# Substitutions in a minibinder against a polymerase nucleotidyl transferase domain-containing protein

The target was a polymerase nucleotidyl transferase domain-containing protein from Betaproteobacteria.

Target sequence: MPPRDFACLQLQARHWALLRDLLARHAPQAEAWAYGSRVDGTAHETSDLDVVLRYPGDLSQDVPGWDDLKEAIQNSRLPILVDLHMWSRLPQSFHANIEAGYVVLQAGRDDEDQLGNSLLPNIKPPERERGLETDGDAAAEAGRAGV

Starting binder: DLAHYLSSAERRQFRDYFREVIELLEEVIDDPDEAERLFAKAYRAELRALKRYFGGIALAYNAAFHRAAMERLETGGVAAQIRYIEAELRRLEQ

Co-folded model of the target and the binder:
């Protein structure tokens, strides 16, 4: 199934900015997906954020940097619990459940993408919906339309 | 005011949490970025404890507390954040 619109992600803009920077810094090769309650419209402020990391170069392998990312999240300013999983470690039945409803957080880069393919159009936030619980600074950064 | 609905065990949990956070923040009183990082780490640990042992009122109280404490950090620095948490601790000691 295609990813849902990034605007479906229920996450405060400043929390997304922190997570985005952590993903890019520590696991830039990871394709990262959010799923679960913050994507399906059932989240509340204290809900966990469910994230799966995929290695586009080889989906059977842990993506480089996953362990540094986990540690960095545990030491970050991010005031939410992130439940981080490796695609490579999940049973195939979990893959189907995640594929049924997810938002892309990071596309993942390989050597060729790092050299020339950074202009992908899904960099801009969508402006269609604000599904975030916020405290007044939620100029939401959300994915582009396509869901 | 959600504090009025906390059980005795929940009030004890939050008093212990507030004391720990005050001690952490005092060590970084001149570094609001480090204070934010340490407070977020403590908040995540408290969320885990509350989800395991307590219920939705405690979770809601903690979220409201976190928002207010972060507002004080943003407007008045770590000293203001600590003063807010100290005031909240005194409220729970009644």
């Amino acid at each position: 199934m295609p990813p849902r619109d990034f605007a479906c992600l229920q996450l405060q803009a400043r929390h997304w900015a922190l997570l985005r920077d952590l993903l890019a810094r520590h696991a830039p090769q990871a394709e990262a997906w959010a799923y679960g309650s913050r994507v399906d419209g059932t989240a509340h402020e204290t809900s966990d954020l469910d994230v799966v990391l995929r290695y586009p170069g080889d989906l059977s392998q842990d993506v480089p940097g996953w362990d540094d990312l986990k540690e960095a999240i545990q030491n970050s300013r991010l005031p939410i619990l992130v439940d981080l999983h490796m695609w490579s470690r999940l049973p195939q039945s979990f893959h189907a459940n995640i594929e049924a409803g997810y938002v892309v957080l990071q596309a993942g880069r390989d050597d060729e993408d790092q050299l020339g393919n950074s202009l992908l159009p899904n960099i801009k936030p969508p402006e269609r919906e604000r599904g975030l619980e916020t405290d007044g600074d939620a100029a939401a950064e959300a994915g582009r339309a396509g869901v | 005011d959600l504090a009025h609905y906390l059980s005795s065990a929940e009030r004890r949990q939050f008093r212990d949490y507030f004391r720990e956070v005050i001690e952490l923040l005092e060590e970084v009183i001149d570094d609001p970025d480090e204070a934010e990082r340490l407070f977020a780490k403590a908040y995540r640990a408290e969320l885990r404890a509350l989800k395991r042992y307590f219920g939705g009122i405690a979770l809601a109280y903690n979220a409201a507390f976190h928002r207010a404490a972060m507002e004080r950090l943003e407007t008045g620095g770590v000293a203001a954040q600590i003063r807010y948490i100290e005031a909240e601790l005194r409220r729970l000691e009644q």

All structures and effects reported here come from computational prediction, and none was measured.

## Step 1: R44->A

Relative to the starting design, the first incumbent, R44->A produced a large predicted loss. From binder helix 2, R44 had hydrogen-bonded to the backbone of target I73, Q74, S76 and L78 and rested against Q74, I80 and L81. Alanine has neither the reach nor the side-chain donors for this, which probably explains why the variant could not be placed reliably.

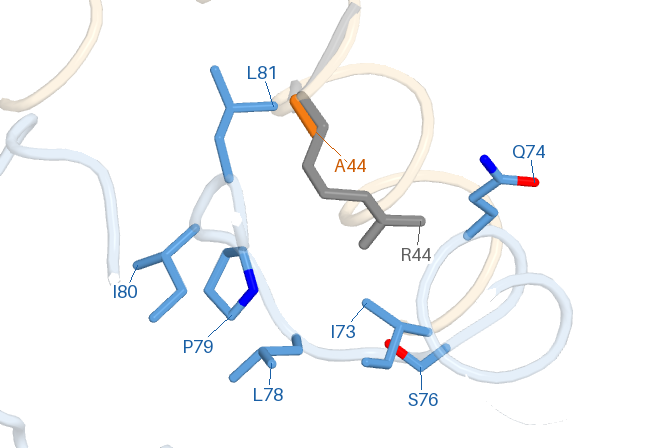
R44->A overlaid on the earlier pose near target I73, Q74, S76 and L78, with the old side chain gray, the new one orange and target residues blue. Here and below, any dashes link polar atoms that lie close in one sampled model; the discussion ignores those that don't recur across predictions.

## Step 2: A63->Q

A63->Q was predicted to be harmful. On binder helix 3, alanine had touched target E45, and glutamine reached T46 as well. It formed no hydrogen bond there, so the extra polar bulk may have cost more than it returned.

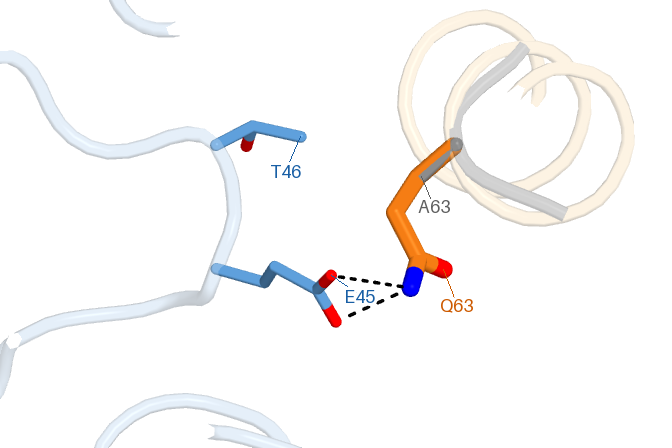
A63->Q beside target E45 and T46.

## Step 3: R44->Y + L47->M

A large predicted loss followed R44->Y + L47->M. No dependable complex emerged. Tyrosine's single hydroxyl could hardly reproduce the arginine's backbone bonds, while flexible methionine replaced a helix 2 leucine that had lain against target T46 and L81. Their effects were not separated.

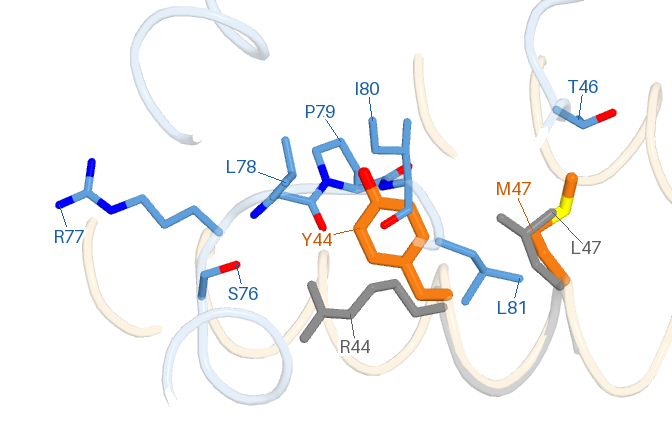
R44->Y + L47->M overlaid on the earlier pose near target T46 and S76 to L81.

## Step 4: R37->K + R44->Y

R37->K + R44->Y was predicted to be very harmful. The binder's position was again uncertain. R37, on helix 2, had hydrogen-bonded to the backbone of target N75 and contacted S76. Lysine retained its charge, but not its branched set of donors. Y44 was common to this step and the last, making it a likely, though unisolated, cause.

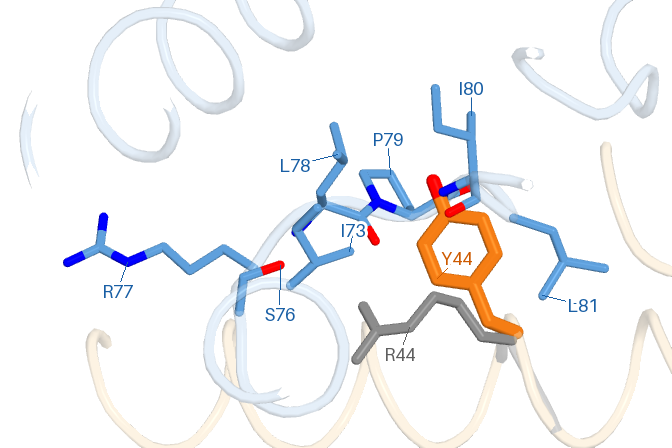
R44->Y overlaid on the earlier pose near target I73 and S76 to L81.

## Step 5: L47->V + E74->S

Combining L47->V + E74->S gave a large predicted loss. The modelled arrangement was unreliable. Shorter valine may have failed to reach target T46 and L81 as leucine had. Binder E74 had no lasting target contact, but serine could have weakened helix 3.

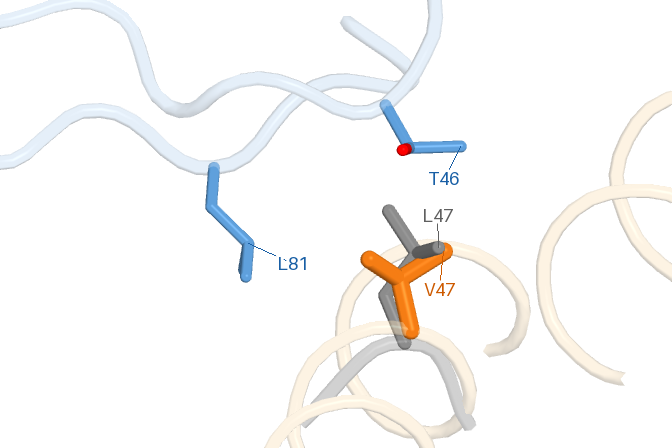
L47->V overlaid on the earlier pose near target T46 and L81.

## Step 6: L24->I + K41->A

The result of L24->I + K41->A was a predicted loss. Alanine removed the hydrogen bond from binder K41, on helix 2, to target N75, and binder R37 lost contact with target S76. Binder position 24, on helix 1, made no persistent target contact in either form. The missing bond was the more visible explanation, although an effect on the fold remained possible.

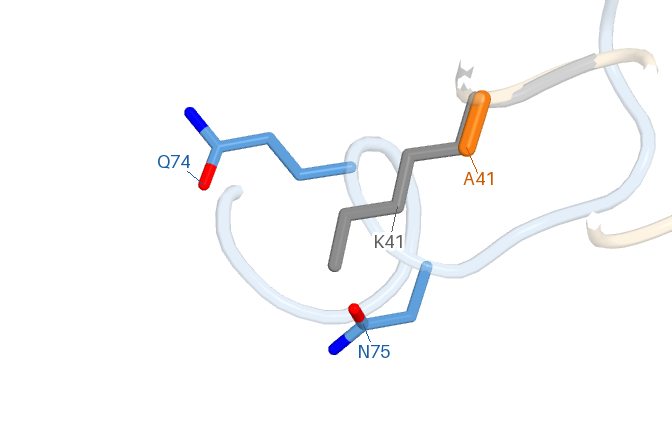
K41->A beside target Q74 and N75.

## Step 7: R67->H

R67->H was predicted to be helpful, and the variant became the incumbent. On binder helix 3, arginine had formed a salt bridge with target E45, whereas histidine had no regular partner on the target. Binder A63 also lost contact with E45. These losses did not explain the gain, but suggested that engaging E45 was dispensable.

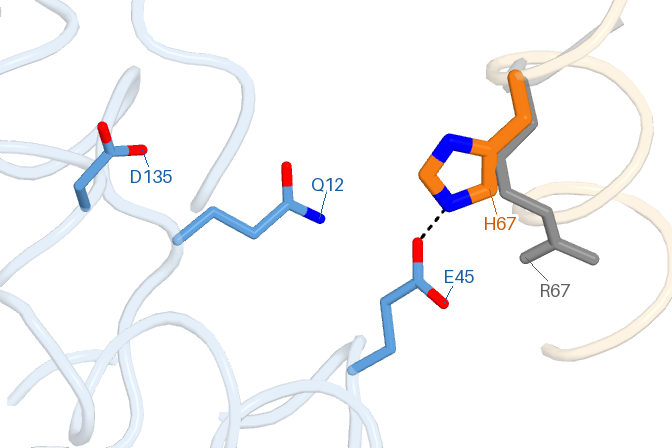
R67->H with target Q12, E45 and D135.

## Step 8: K41->G + R44->H

Against the new incumbent, K41->G + R44->H brought a large predicted loss. No binding arrangement could be trusted. Glycine removed the side chain that bonded to target N75 and may have loosened helix 2. Histidine was probably too short to replace arginine along the target backbone.

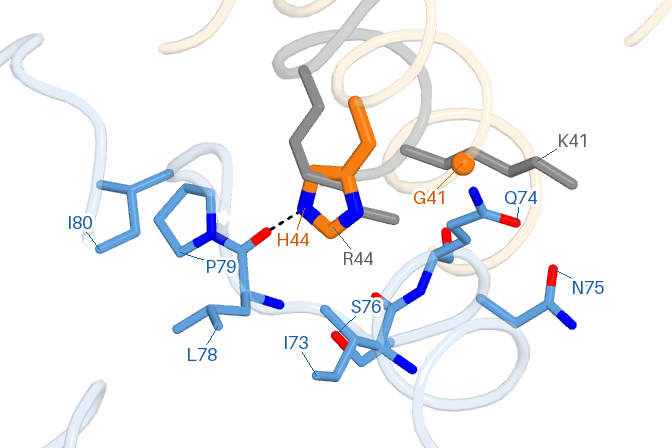
K41->G + R44->H near target I73 to S76 and L78 to I80.

## Step 9: R44->T + K51->R

The pair R44->T + K51->R was predicted to be strongly harmful. The complex was left poorly defined. Binder K51, on helix 2, had hydrogen-bonded to the backbone of target T46 and formed a salt bridge with D48. Arginine could in principle do both, so the short threonine at position 44 was the likelier cause.

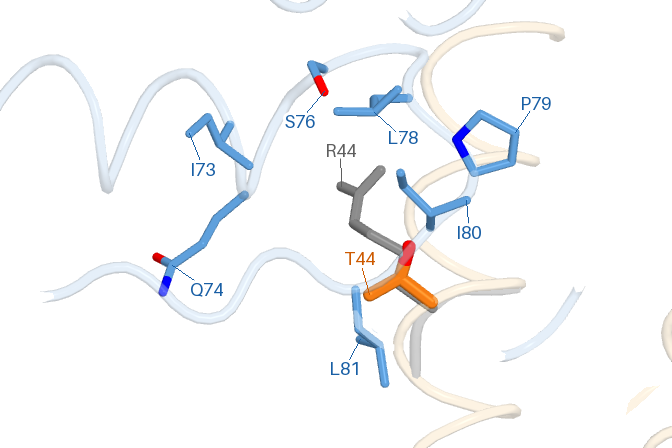
R44->T overlaid on the earlier pose near target I73, Q74, S76 and L78 to L81.

## Step 10: Y5->R + E88->Q

Y5->R + E88->Q yielded a predicted gain, and both substitutions were carried forward. Binder position 5 lay in a loop and position 88 on helix 4, and neither consistently touched the target before or after. The pair made the binder's net charge more positive, but the contacts offered no explanation.

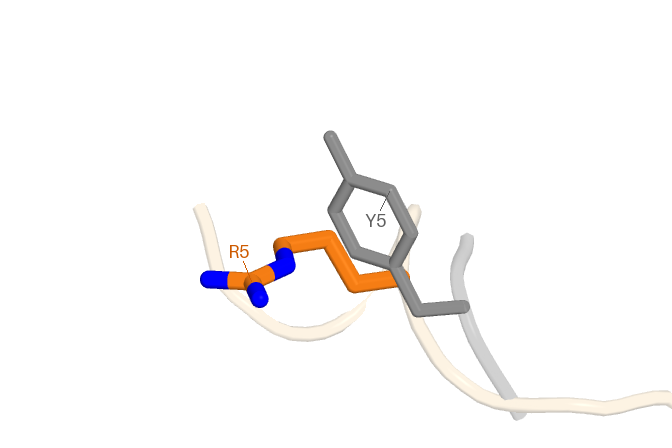
Y5->R, with no target residue near enough to be drawn.

## Step 11: D33->W + G56->D

D33->W + G56->D was predicted to be helpful, and both entered the incumbent. On binder helix 2, tryptophan gave up aspartate's salt bridge with target R77 but stayed against that residue, and binder A40 regained contact with target P79. A broad aromatic ring can suit an arginine through cation–π interaction. Binder position 56, on helix 3, remained without a stable target contact, though replacing glycine may have steadied the helix. Neither substitution could be credited alone.

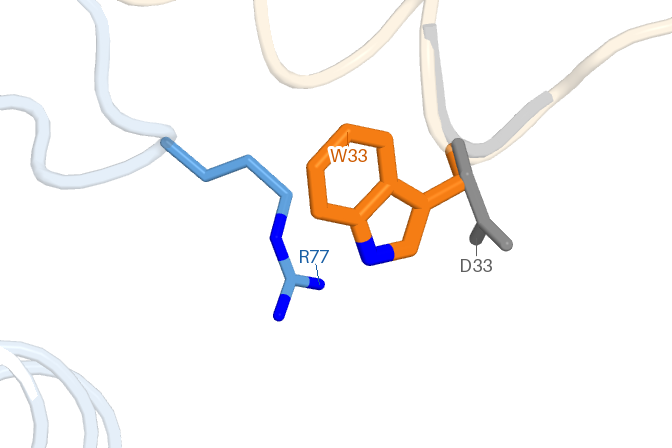
D33->W beside target R77.

## Step 12: W33->F + K41->N

A predicted loss came with W33->F + K41->N. Phenylalanine still lay against target R77, but offered a smaller ring. Asparagine lost lysine's hydrogen bond to target N75 and only grazed Q74. This agreed with step 6 in suggesting a need for reach at binder position 41, although the ring change may have contributed.

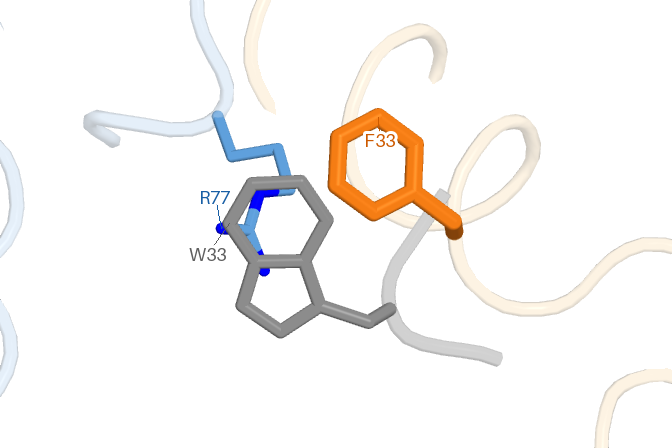
W33->F beside target R77.

## Step 13: E36->L + L47->I

E36->L + L47->I was predicted to be highly harmful. The binder found no convincing placement. In the incumbent, E36 on helix 2 formed salt bridges with target R14 and R77, which leucine could not supply. Isoleucine kept position 47 hydrophobic, but its branching near the backbone may have fitted target T46 and L81 less well.

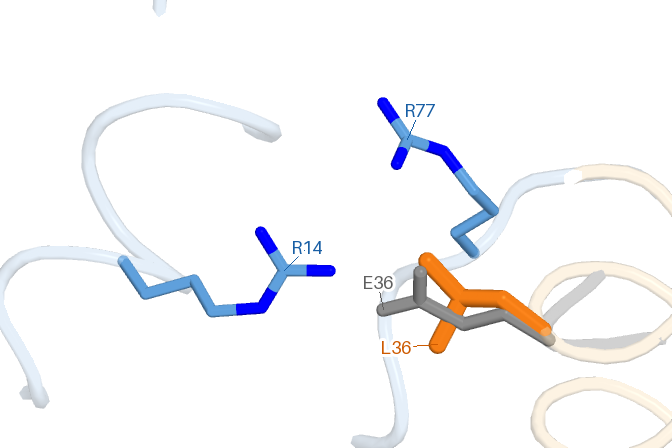
E36->L overlaid on the earlier pose near target R14 and R77.

## Step 14: R44->H

On its own, R44->H caused a large predicted loss. Histidine kept hydrogen bonds to the backbone of target Q74 and L78, but not I73 or S76, and the binder shifted. Binder A40 and K41 settled against target N75, and binder Y43 bonded to the backbone of target P79. Meanwhile, binder W33 left target R77, binder E36 lost its salt bridge to target R14, and binder R37 lost its bond to target N75. The arginine therefore appeared to hold the rest of helix 2 in register.

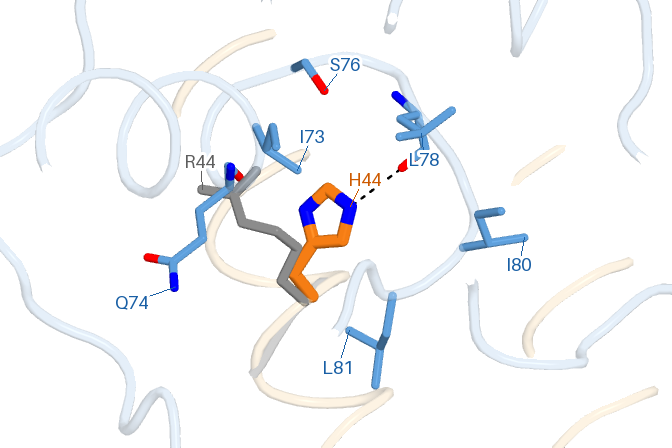
R44->H near target I73, Q74, S76 and L78, with the old binder overlaid on the new pose.

## Step 15: E36->Q + R48->Q

For E36->Q + R48->Q, the outcome was a large predicted loss. The docking was too uncertain to interpret. Glutamine at binder position 36 kept glutamate's size but removed the charge facing target R14 and R77. The other glutamine shortened a helix 2 side chain that had leaned on target L81. As in step 13, the missing negative charge was a plausible but unisolated cause.

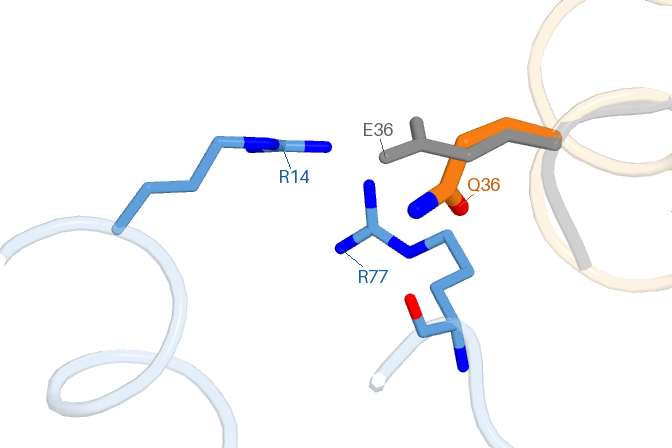
E36->Q overlaid on the earlier pose near target R14 and R77.

## Final design

The best design was the incumbent from step 11, carrying Y5->R + D33->W + G56->D + R67->H + E88->Q. It represented a large predicted gain over the start, and its interface was modelled with confidence.

Final binder: DLAHRLSSAERRQFRDYFREVIELLEEVIDDPWEAERLFAKAYRAELRALKRYFGDIALAYNAAFHHAAMERLETGGVAAQIRYIEAQLRRLEQ

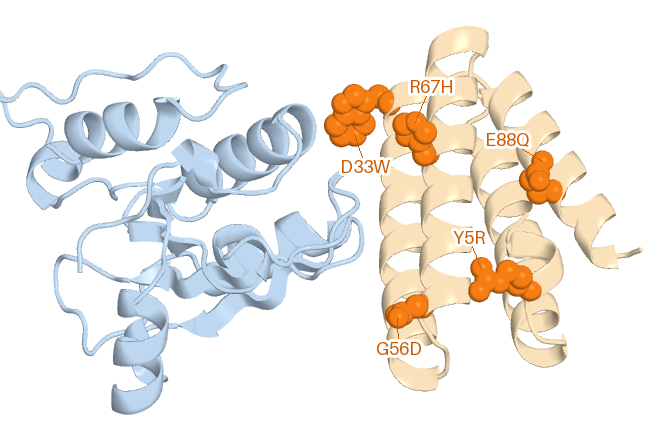
The final complex, with the target pale blue, the binder pale orange and side chains that differ from the start as orange spheres.

## What the predictions favored

The predictions favored a binder that laid helix 2 along target I73 to L81, anchored by an arginine at position 44 donating hydrogen bonds to the backbone. Every variant replacing it showed a large predicted loss.

Around this anchor, evidence from paired substitutions favored a negative charge at binder position 36 for target R14 and R77, a large aromatic ring at 33 for target R77, a lysine at 41 for target N75, and a leucine at 47 for target T46 and L81. Binder R37, R48 and K51 retained their contacts, but were never changed alone. Binder A40, Y43 and H66 surrounded target P79 and went untested.

On helix 3, alanine was preferred to glutamine at position 63 and histidine to arginine at 67, so added contact with target E45 or T46 did not in itself bring a predicted gain. The changes to avoid were replacing binder R44 and, less certainly, neutralizing E36, shortening K41 or reshaping L47.